The target is a DUF2004 domain-containing protein from Microbacterium.

Target sequence: MGIEHDFFGVIESDASGSLYWSETVDAGDQTVDVSLSAPADTAVSDEALEVAQAMIATLEGLDMRAREALVAELGTPASDVTAFLLDIDEQFGPELASFITRESGDRDIDVLRSLELLRVVFHPHQVGEGDAFVSLEFALAPDESELALLVHLSIRGETVSTEYLD

Starting nanobody, numbered sequentially along the chain: QVQLQESGGGLVQPGGSLRLSCSASGSIRGIEITGWYRQALGKQRELVANIFSFGDISYIDSVKGRFTISRDNAKNMVYLQMNSLKPEDTAVYFCNARKFPSSSGTPDEFYWGQGTQVTVSS

Folding the sequences together gives this model.
Amino acid sequence: MGIEHDFFGVIESDASGSLYWSETVDAGDQTVDVSLSAPADTAVSDEALEVAQAMIATLEGLDMRAREALVAELGTPASDVTAFLLDIDEQFGPELASFITRESGDRDIDVLRSLELLRVVFHPHQVGEGDAFVSLEFALAPDESELALLVHLSIRGETVSTEYLD
Amino acid sequence: QVQLQESGGGLVQPGGSLRLSCSASGSIRGIEITGWYRQALGKQRELVANIFSFGDISYIDSVKGRFTISRDNAKNMVYLQMNSLKPEDTAVYFCNARKFPSSSGTPDEFYWGQGTQVTVSS
């Protein structure tokens, strides 16, 4: 059973009262796993669902904004992005070049541009200014590497944080 | 493929405690929900607790305040601390993971461990 919604269809509700919805969505040339979840006893407003719907409908734009947040972190020493880039370079070594889809002369930029968007997770109960409303997961060559970067954006689409998953 | 393995079950007196562990291995990328279910003799398997990939936690009413689910992402472990155990908690406890499929248009994949018996009896 669950909550019926014009766009999402049925958002599942389990025995604890948790909400869950998932679907595969195209973002440009990428096919992305998109989900929405909230724990029991939390308020999920119609407004929050409308924002999630709008972000899904224009997912390519959200993807681009998240990638801009990753590139912006290159200027920050000891950031999660720089740690990810060091580990990627170590893991792939000379083979890294074979996974770069476009070369610009800046290897760090090239790696970030070559990331695949794997999944997008909405947290519709987290609507505050500093709350992660949506999280986007990126990886380089996910069949070859388990390393990933997360970008957390607020309901207004502003960067909350980035996170390296090693 | 995801492999789940439970441990920590056993016999305990009413009011006692047990801690269940679940290890996950294999292709664990894309797991959205990990949790515990239980099945008492002659009954359907029922949800006990969930933990979502980004840390949200939910429990069924009958275990709230007594059970605590937790996760150690570095070790790919999920735990269920069970306190103030009652005879009605007696069941086989299963670890579960729900994962996005690798192919578009297919339902989410559910993975189960083999189960671990918890028996609460004087």

All structures and effects on binding described here are computed predictions, not laboratory measurements.

The first mutant combines Phe52 to Tyr, Asp56 to Asn and Asp108 to Gly in the binder, and is predicted to bind far more loosely. Tyr52 keeps the old ring's contacts, but Asn56 loses the hydrogen bond to target His125, and Gly108 gives up those to target Tyr20 and Ser22. These losses plausibly contribute, though no mutation is tested alone. The starting design remains the template, the best design so far and the basis of the next mutant.

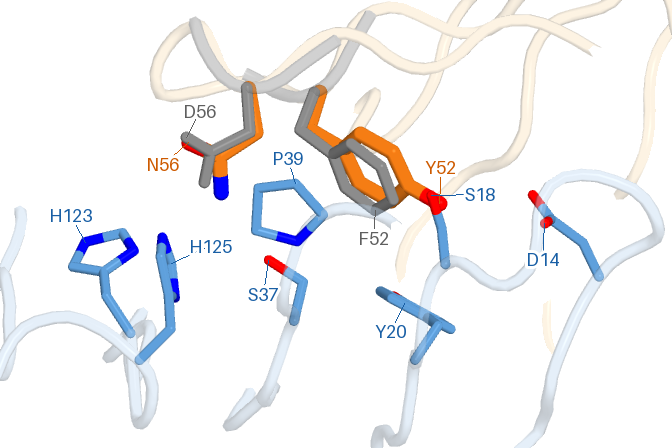
Binder Phe52 to Tyr and Asp56 to Asn, with old side chains gray, new ones orange, and target residues including Ser18, Ser37, Pro39 and His125 blue. Dashes in these pictures mark polar contacts in a single prediction; a bond that most other predictions lack is treated as absent in the text.

For Ile28 to Thr with Ser53 to Arg, the predicted binding outlook is positive. Position 28 makes no steady contact before or after. Ser53 only grazes target Arg119, whereas Arg53 forms a salt bridge with target Glu137, which binder Arg29 relinquishes. The new bridge may explain the gain, even though both arginines lie near the positive charge of target Arg119. Both mutations enter the template.

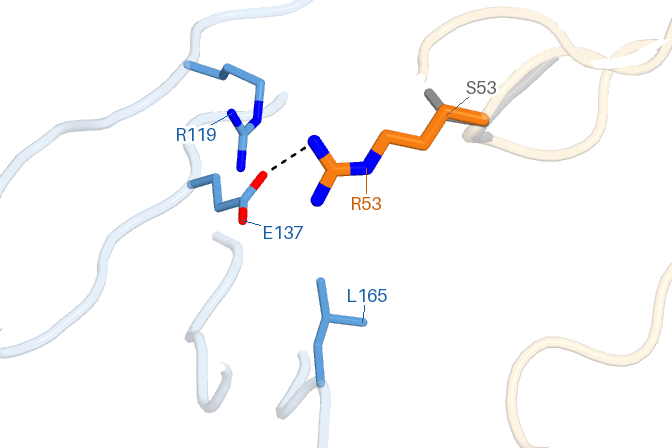
Binder Ser53 to Arg, with target Arg119 and Glu137.

With Arg29 to Trp and Tyr59 to Asn introduced, modelled affinity falls sharply. Trp29 still rests against target Leu118, Arg119 and Glu146 and adds Ala148, but the hydrogen bonds to the backbone of target Ser145 and Glu146 disappear. This loop probably suits arginine's several donors better than a large ring. Position 59 only brushes target Ser16 either way.

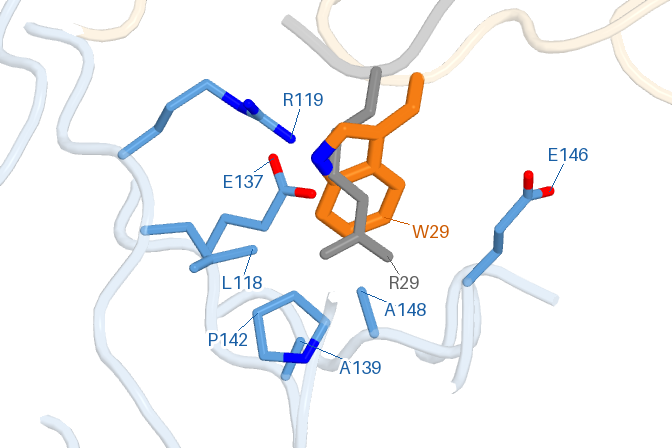
Binder Arg29 to Trp, with target Leu118, Arg119, Glu146 and Ala148.

The mutant carrying Phe52 to Trp, Phe54 to Ser and Pro101 to Asn is expected to bind much less tightly than the template. It cannot be placed reliably on the target, so its contacts are unknown. One suspect is the removal of the Phe54 ring, which covers target Val121, His123, Ser135, Leu150 and His152.

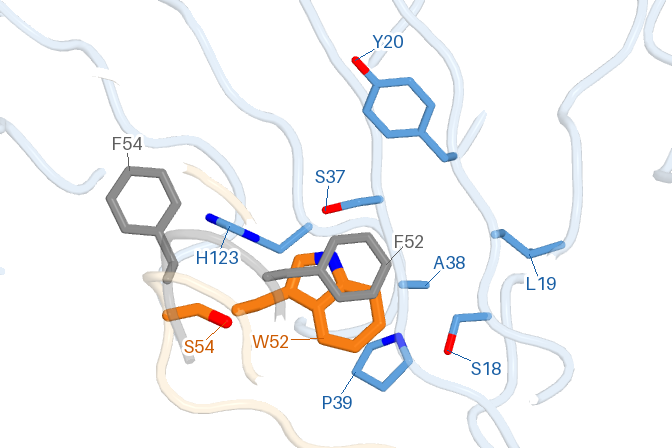
Binder Phe52 to Trp and Phe54 to Ser, with target Ser18, Ser37 and His123.

Glu32 to Asp, applied alone, yields a far looser binder in the prediction. Glu32 lightly touches target Tyr20, Ser35, Arg119 and Val121, while Asp32 skims only Arg119, and neighboring binder Ile33 loses contact with target Tyr20. The charge is unchanged, so aspartate's shorter reach seems to be the problem in this template.

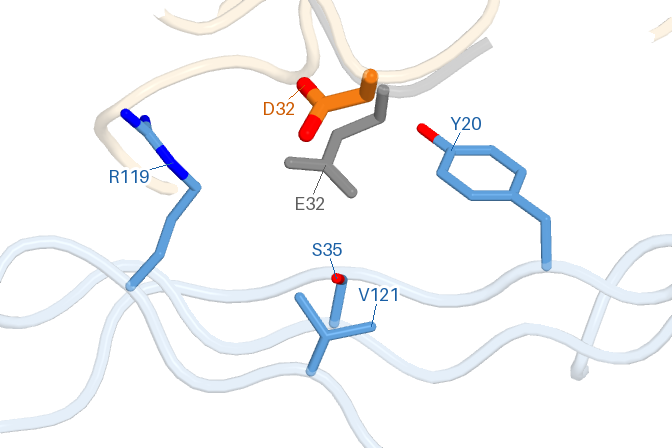
Binder Glu32 to Asp, with target Tyr20, Ser35, Arg119 and Val121.

For Gly30 to Tyr with Glu32 to Val, the computed outlook is strongly negative. Tyr30 settles against target Leu118 and Val32 against target Tyr20, replacing glancing contacts, while binder Phe54 loses target His152. The added nonpolar contact may not repay the loss of the acid or the disturbance at Phe54.

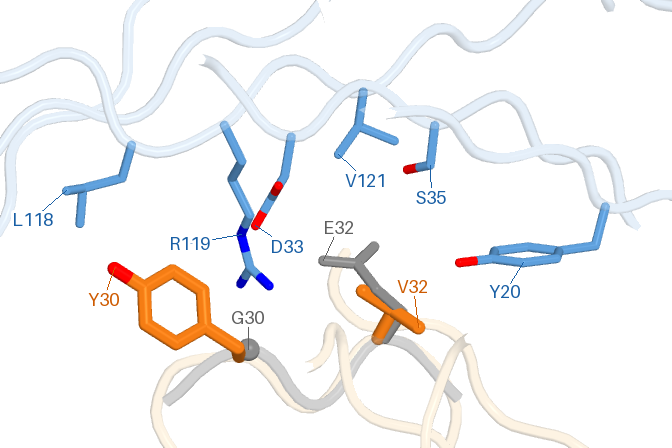
Binder Glu32 to Val and Gly30 to Tyr, with target Tyr20, Leu118 and Arg119.

With Ile33 to Phe, Arg98 to Lys and Pro101 to Phe, predicted affinity drops steeply. Positions 33 and 98 both stay against target Tyr20, and Phe101 hardly reaches target Asp33. The clearest loss is the salt bridge from Arg98 to target Glu12. Lysine keeps the charge but may lack the reach and geometry of arginine's guanidinium group.

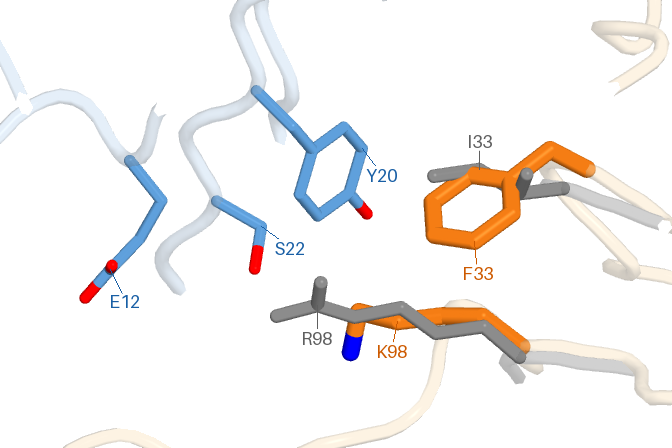
Binder Arg98 to Lys and Ile33 to Phe, with target Glu12, Tyr20 and Ser22.

Taken together, Gly30 to Trp and Ser58 to Asp are expected to weaken binding greatly. Trp30 lies against target Leu118 and Arg119, and Asp58 keeps the hydrogen bond to the backbone of target Ala40 while adding one to Ser18. Elsewhere, however, binder Ile33, Phe54 and Asp56 lose their respective contacts with target Tyr20, His152 and His125. The larger side chains appear to win local contacts at the expense of the overall fit.

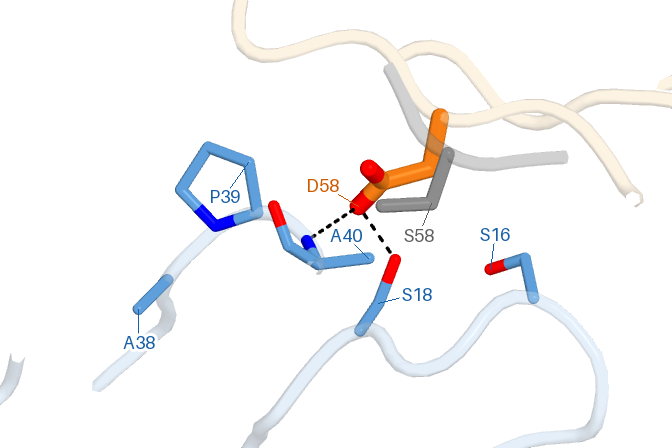
Binder Ser58 to Asp, with target Ser18, Pro39 and Ala40.

Asp56 to Glu with Asp108 to Leu yields a looser predicted binder. The longer Glu56 moves its hydrogen bond from target His125 to His123. Leu108 touches target Tyr20, but its side chain cannot hydrogen bond to Tyr20 or Ser22. The first mutant loses the same bonds, suggesting that at least one of these aspartates matters here.

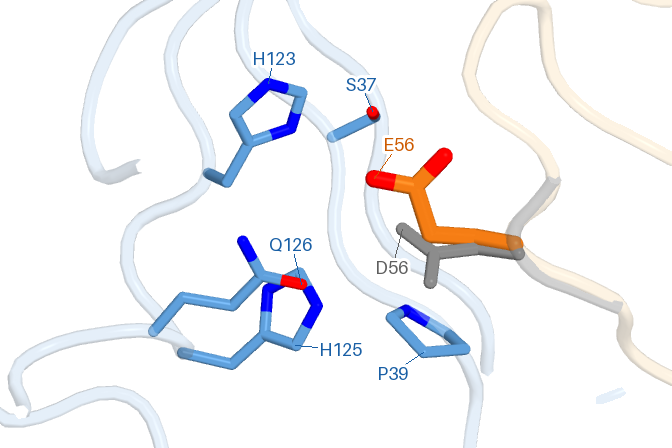
Binder Asp56 to Glu, with target Pro39, His123 and His125.

For Phe54 to Trp alone, the modelled binding outlook is very poor. No reliable complex emerges, so there are no new contacts to inspect. The target patch around Val121, Leu150 and His152 accommodates a phenyl ring, and the larger indole may simply not fit.

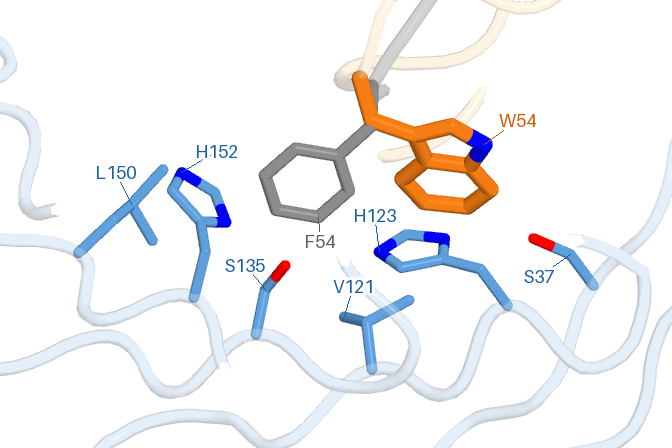
Binder Phe54 to Trp, with target Val121, His123, Ser135, Leu150 and His152.

With Ser104 to Arg introduced, predicted affinity rises. Arg104 keeps serine's contact with target Thr24 and adds a salt bridge to target Asp26, while binder Arg29 regains its bridge to target Glu137. A long, positive side chain apparently recruits an acid that serine leaves unused. Arg104 joins the template.

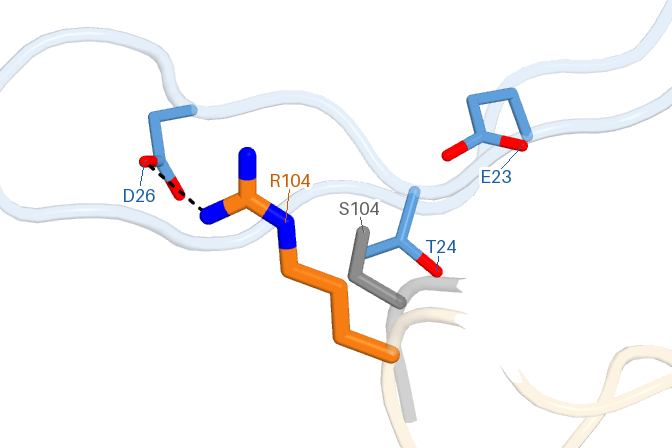
Binder Ser104 to Arg, with target Glu23, Thr24 and Asp26.

Taken alone on this new template, Glu32 to Asp is expected to bind far less tightly. Here Glu32 leans on target Tyr20 and hydrogen bonds to target Ser35, and Asp32 does neither. Binder Phe100 also trades target Asp33, Val34 and Arg119 for Tyr20, so shortening this CDR1 side chain seems to unsettle CDR3.

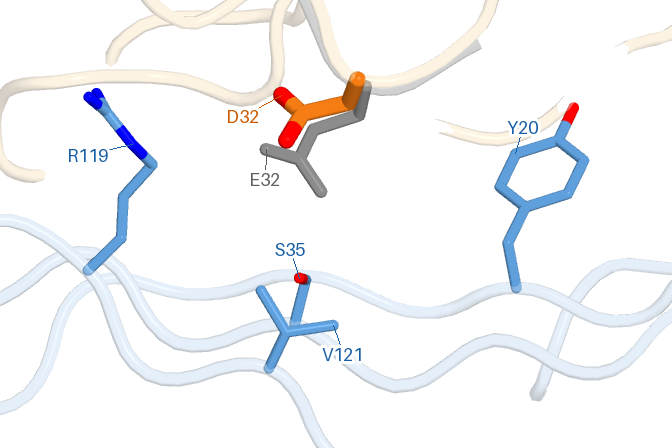
Binder Glu32 to Asp, beside target Tyr20, Ser35, Arg119 and Val121.

Combining Glu32 to Asp, Ser103 to Arg and Glu109 to Asn yields much looser computed binding. Asp32 only grazes target Ser35, Arg103 scarcely meets target Thr24, and position 109 still has no steady contact. Binder Phe100 loses target Val34 and Arg119, and binder Asp108 loses its hydrogen bond to target Tyr20. The accompanying mutations appear not to compensate for the shorter acid.

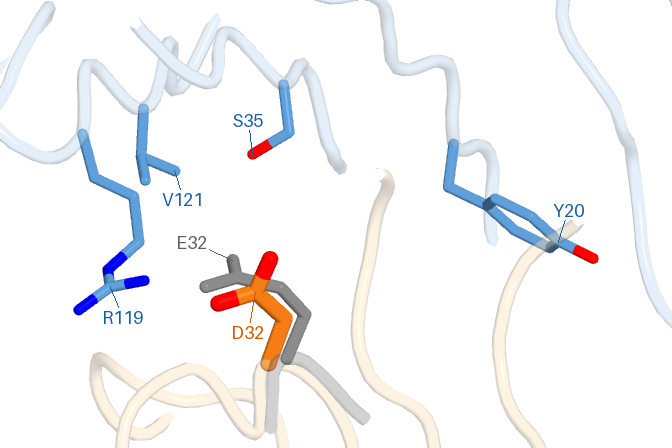
Binder Glu32 to Asp, near target Tyr20, Ser35, Arg119 and Val121.

For Glu32 to Asp with Lys99 to Leu and Ser102 to Gly, the predicted outlook is positive. Asp32 now sits against target Tyr20 and hydrogen bonds to both it and Ser35. Positions 99 and 102 previously lack steady contacts, but Leu99 brushes target Tyr20 and the Gly102 backbone hydrogen bonds to target Asp33. Binder Phe100 gains target Val121 and binder Pro101 gains target Ser22, although some contacts go, including that of binder Arg104 with target Thr24. Perhaps a reshaped CDR3 lets the shorter acid reach its partners, but no single mutation can take the credit. All three enter the template.

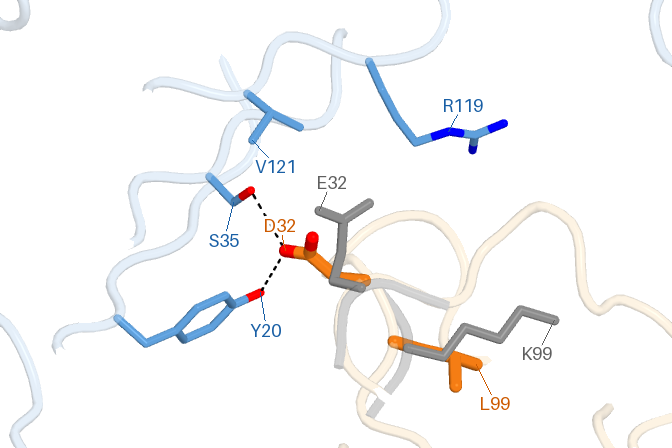
Binder Glu32 to Asp and Lys99 to Leu, with target Tyr20, Ser35, Arg119 and Val121.

With Gly30 to Leu, Phe54 to Met and Gly102 to Asp, modelled affinity falls. Leu30, like glycine, only skims target Arg119. Met54 retains target His123, Ser135 and Leu150 but misses Val121 and His152, and Asp102 places a negative charge beside target Asp33 where glycine makes a backbone hydrogen bond. Poorer coverage and repulsion probably outweigh new bonds from binder Ser103 to target Thr31 and Asp33. The template is unchanged.

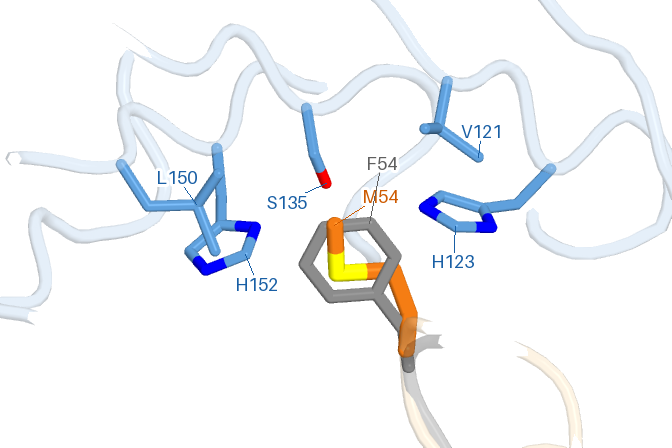
Binder Phe54 to Met, with target Val121, His123, Ser135, Leu150 and His152.

The best design carries Ile28 to Thr, Glu32 to Asp, Ser53 to Arg, Lys99 to Leu, Ser102 to Gly and Ser104 to Arg. It is predicted to bind far better than the starting nanobody, with a confidently modelled interface.

Final sequence: QVQLQESGGGLVQPGGSLRLSCSASGSTRGIDITGWYRQALGKQRELVANIFRFGDISYIDSVKGRFTISRDNAKNMVYLQMNSLKPEDTAVYFCNARLFPGSRGTPDEFYWGQGTQVTVSS

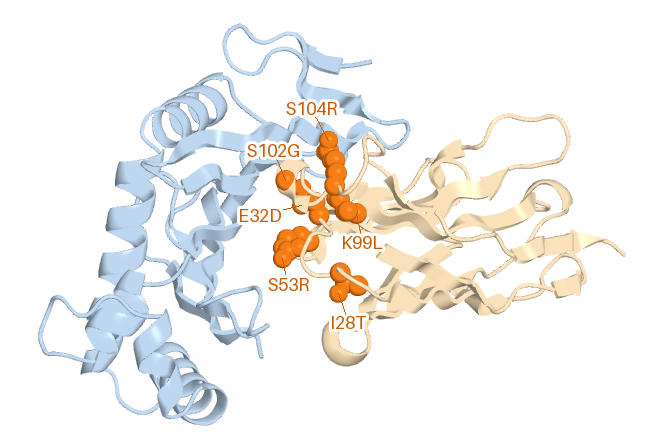
The whole final complex, with the target pale blue, the binder pale orange and side chains that differ from the start as orange spheres.

Against this target, the predictions favor well-fitted rings surrounded by precisely placed polar groups. Binder position 54 does best as phenylalanine, covering the target patch around Val121, Leu150 and His152, while binder Phe52 and Phe100 lie across the target's strands. Arginine is favored at binder positions 29 and 53 near target Glu137, with Arg29 also bonding to a target loop's backbone, and at 98 opposite target Glu12. It helps at 104 too, although the bridge to target Asp26 is not among the final contacts.

The predictions also favor keeping binder Asp56 paired with target His125, and an acid at binder position 32 that reaches target Tyr20 and Ser35. Among these mutants, aspartate serves there only alongside Leu99 and Gly102. Changes to avoid are replacing Phe54 and, on the less direct evidence of combined mutations, adding bulk at position 30, placing an acid beside target Asp33, or trading established hydrogen bonds for nonpolar contact.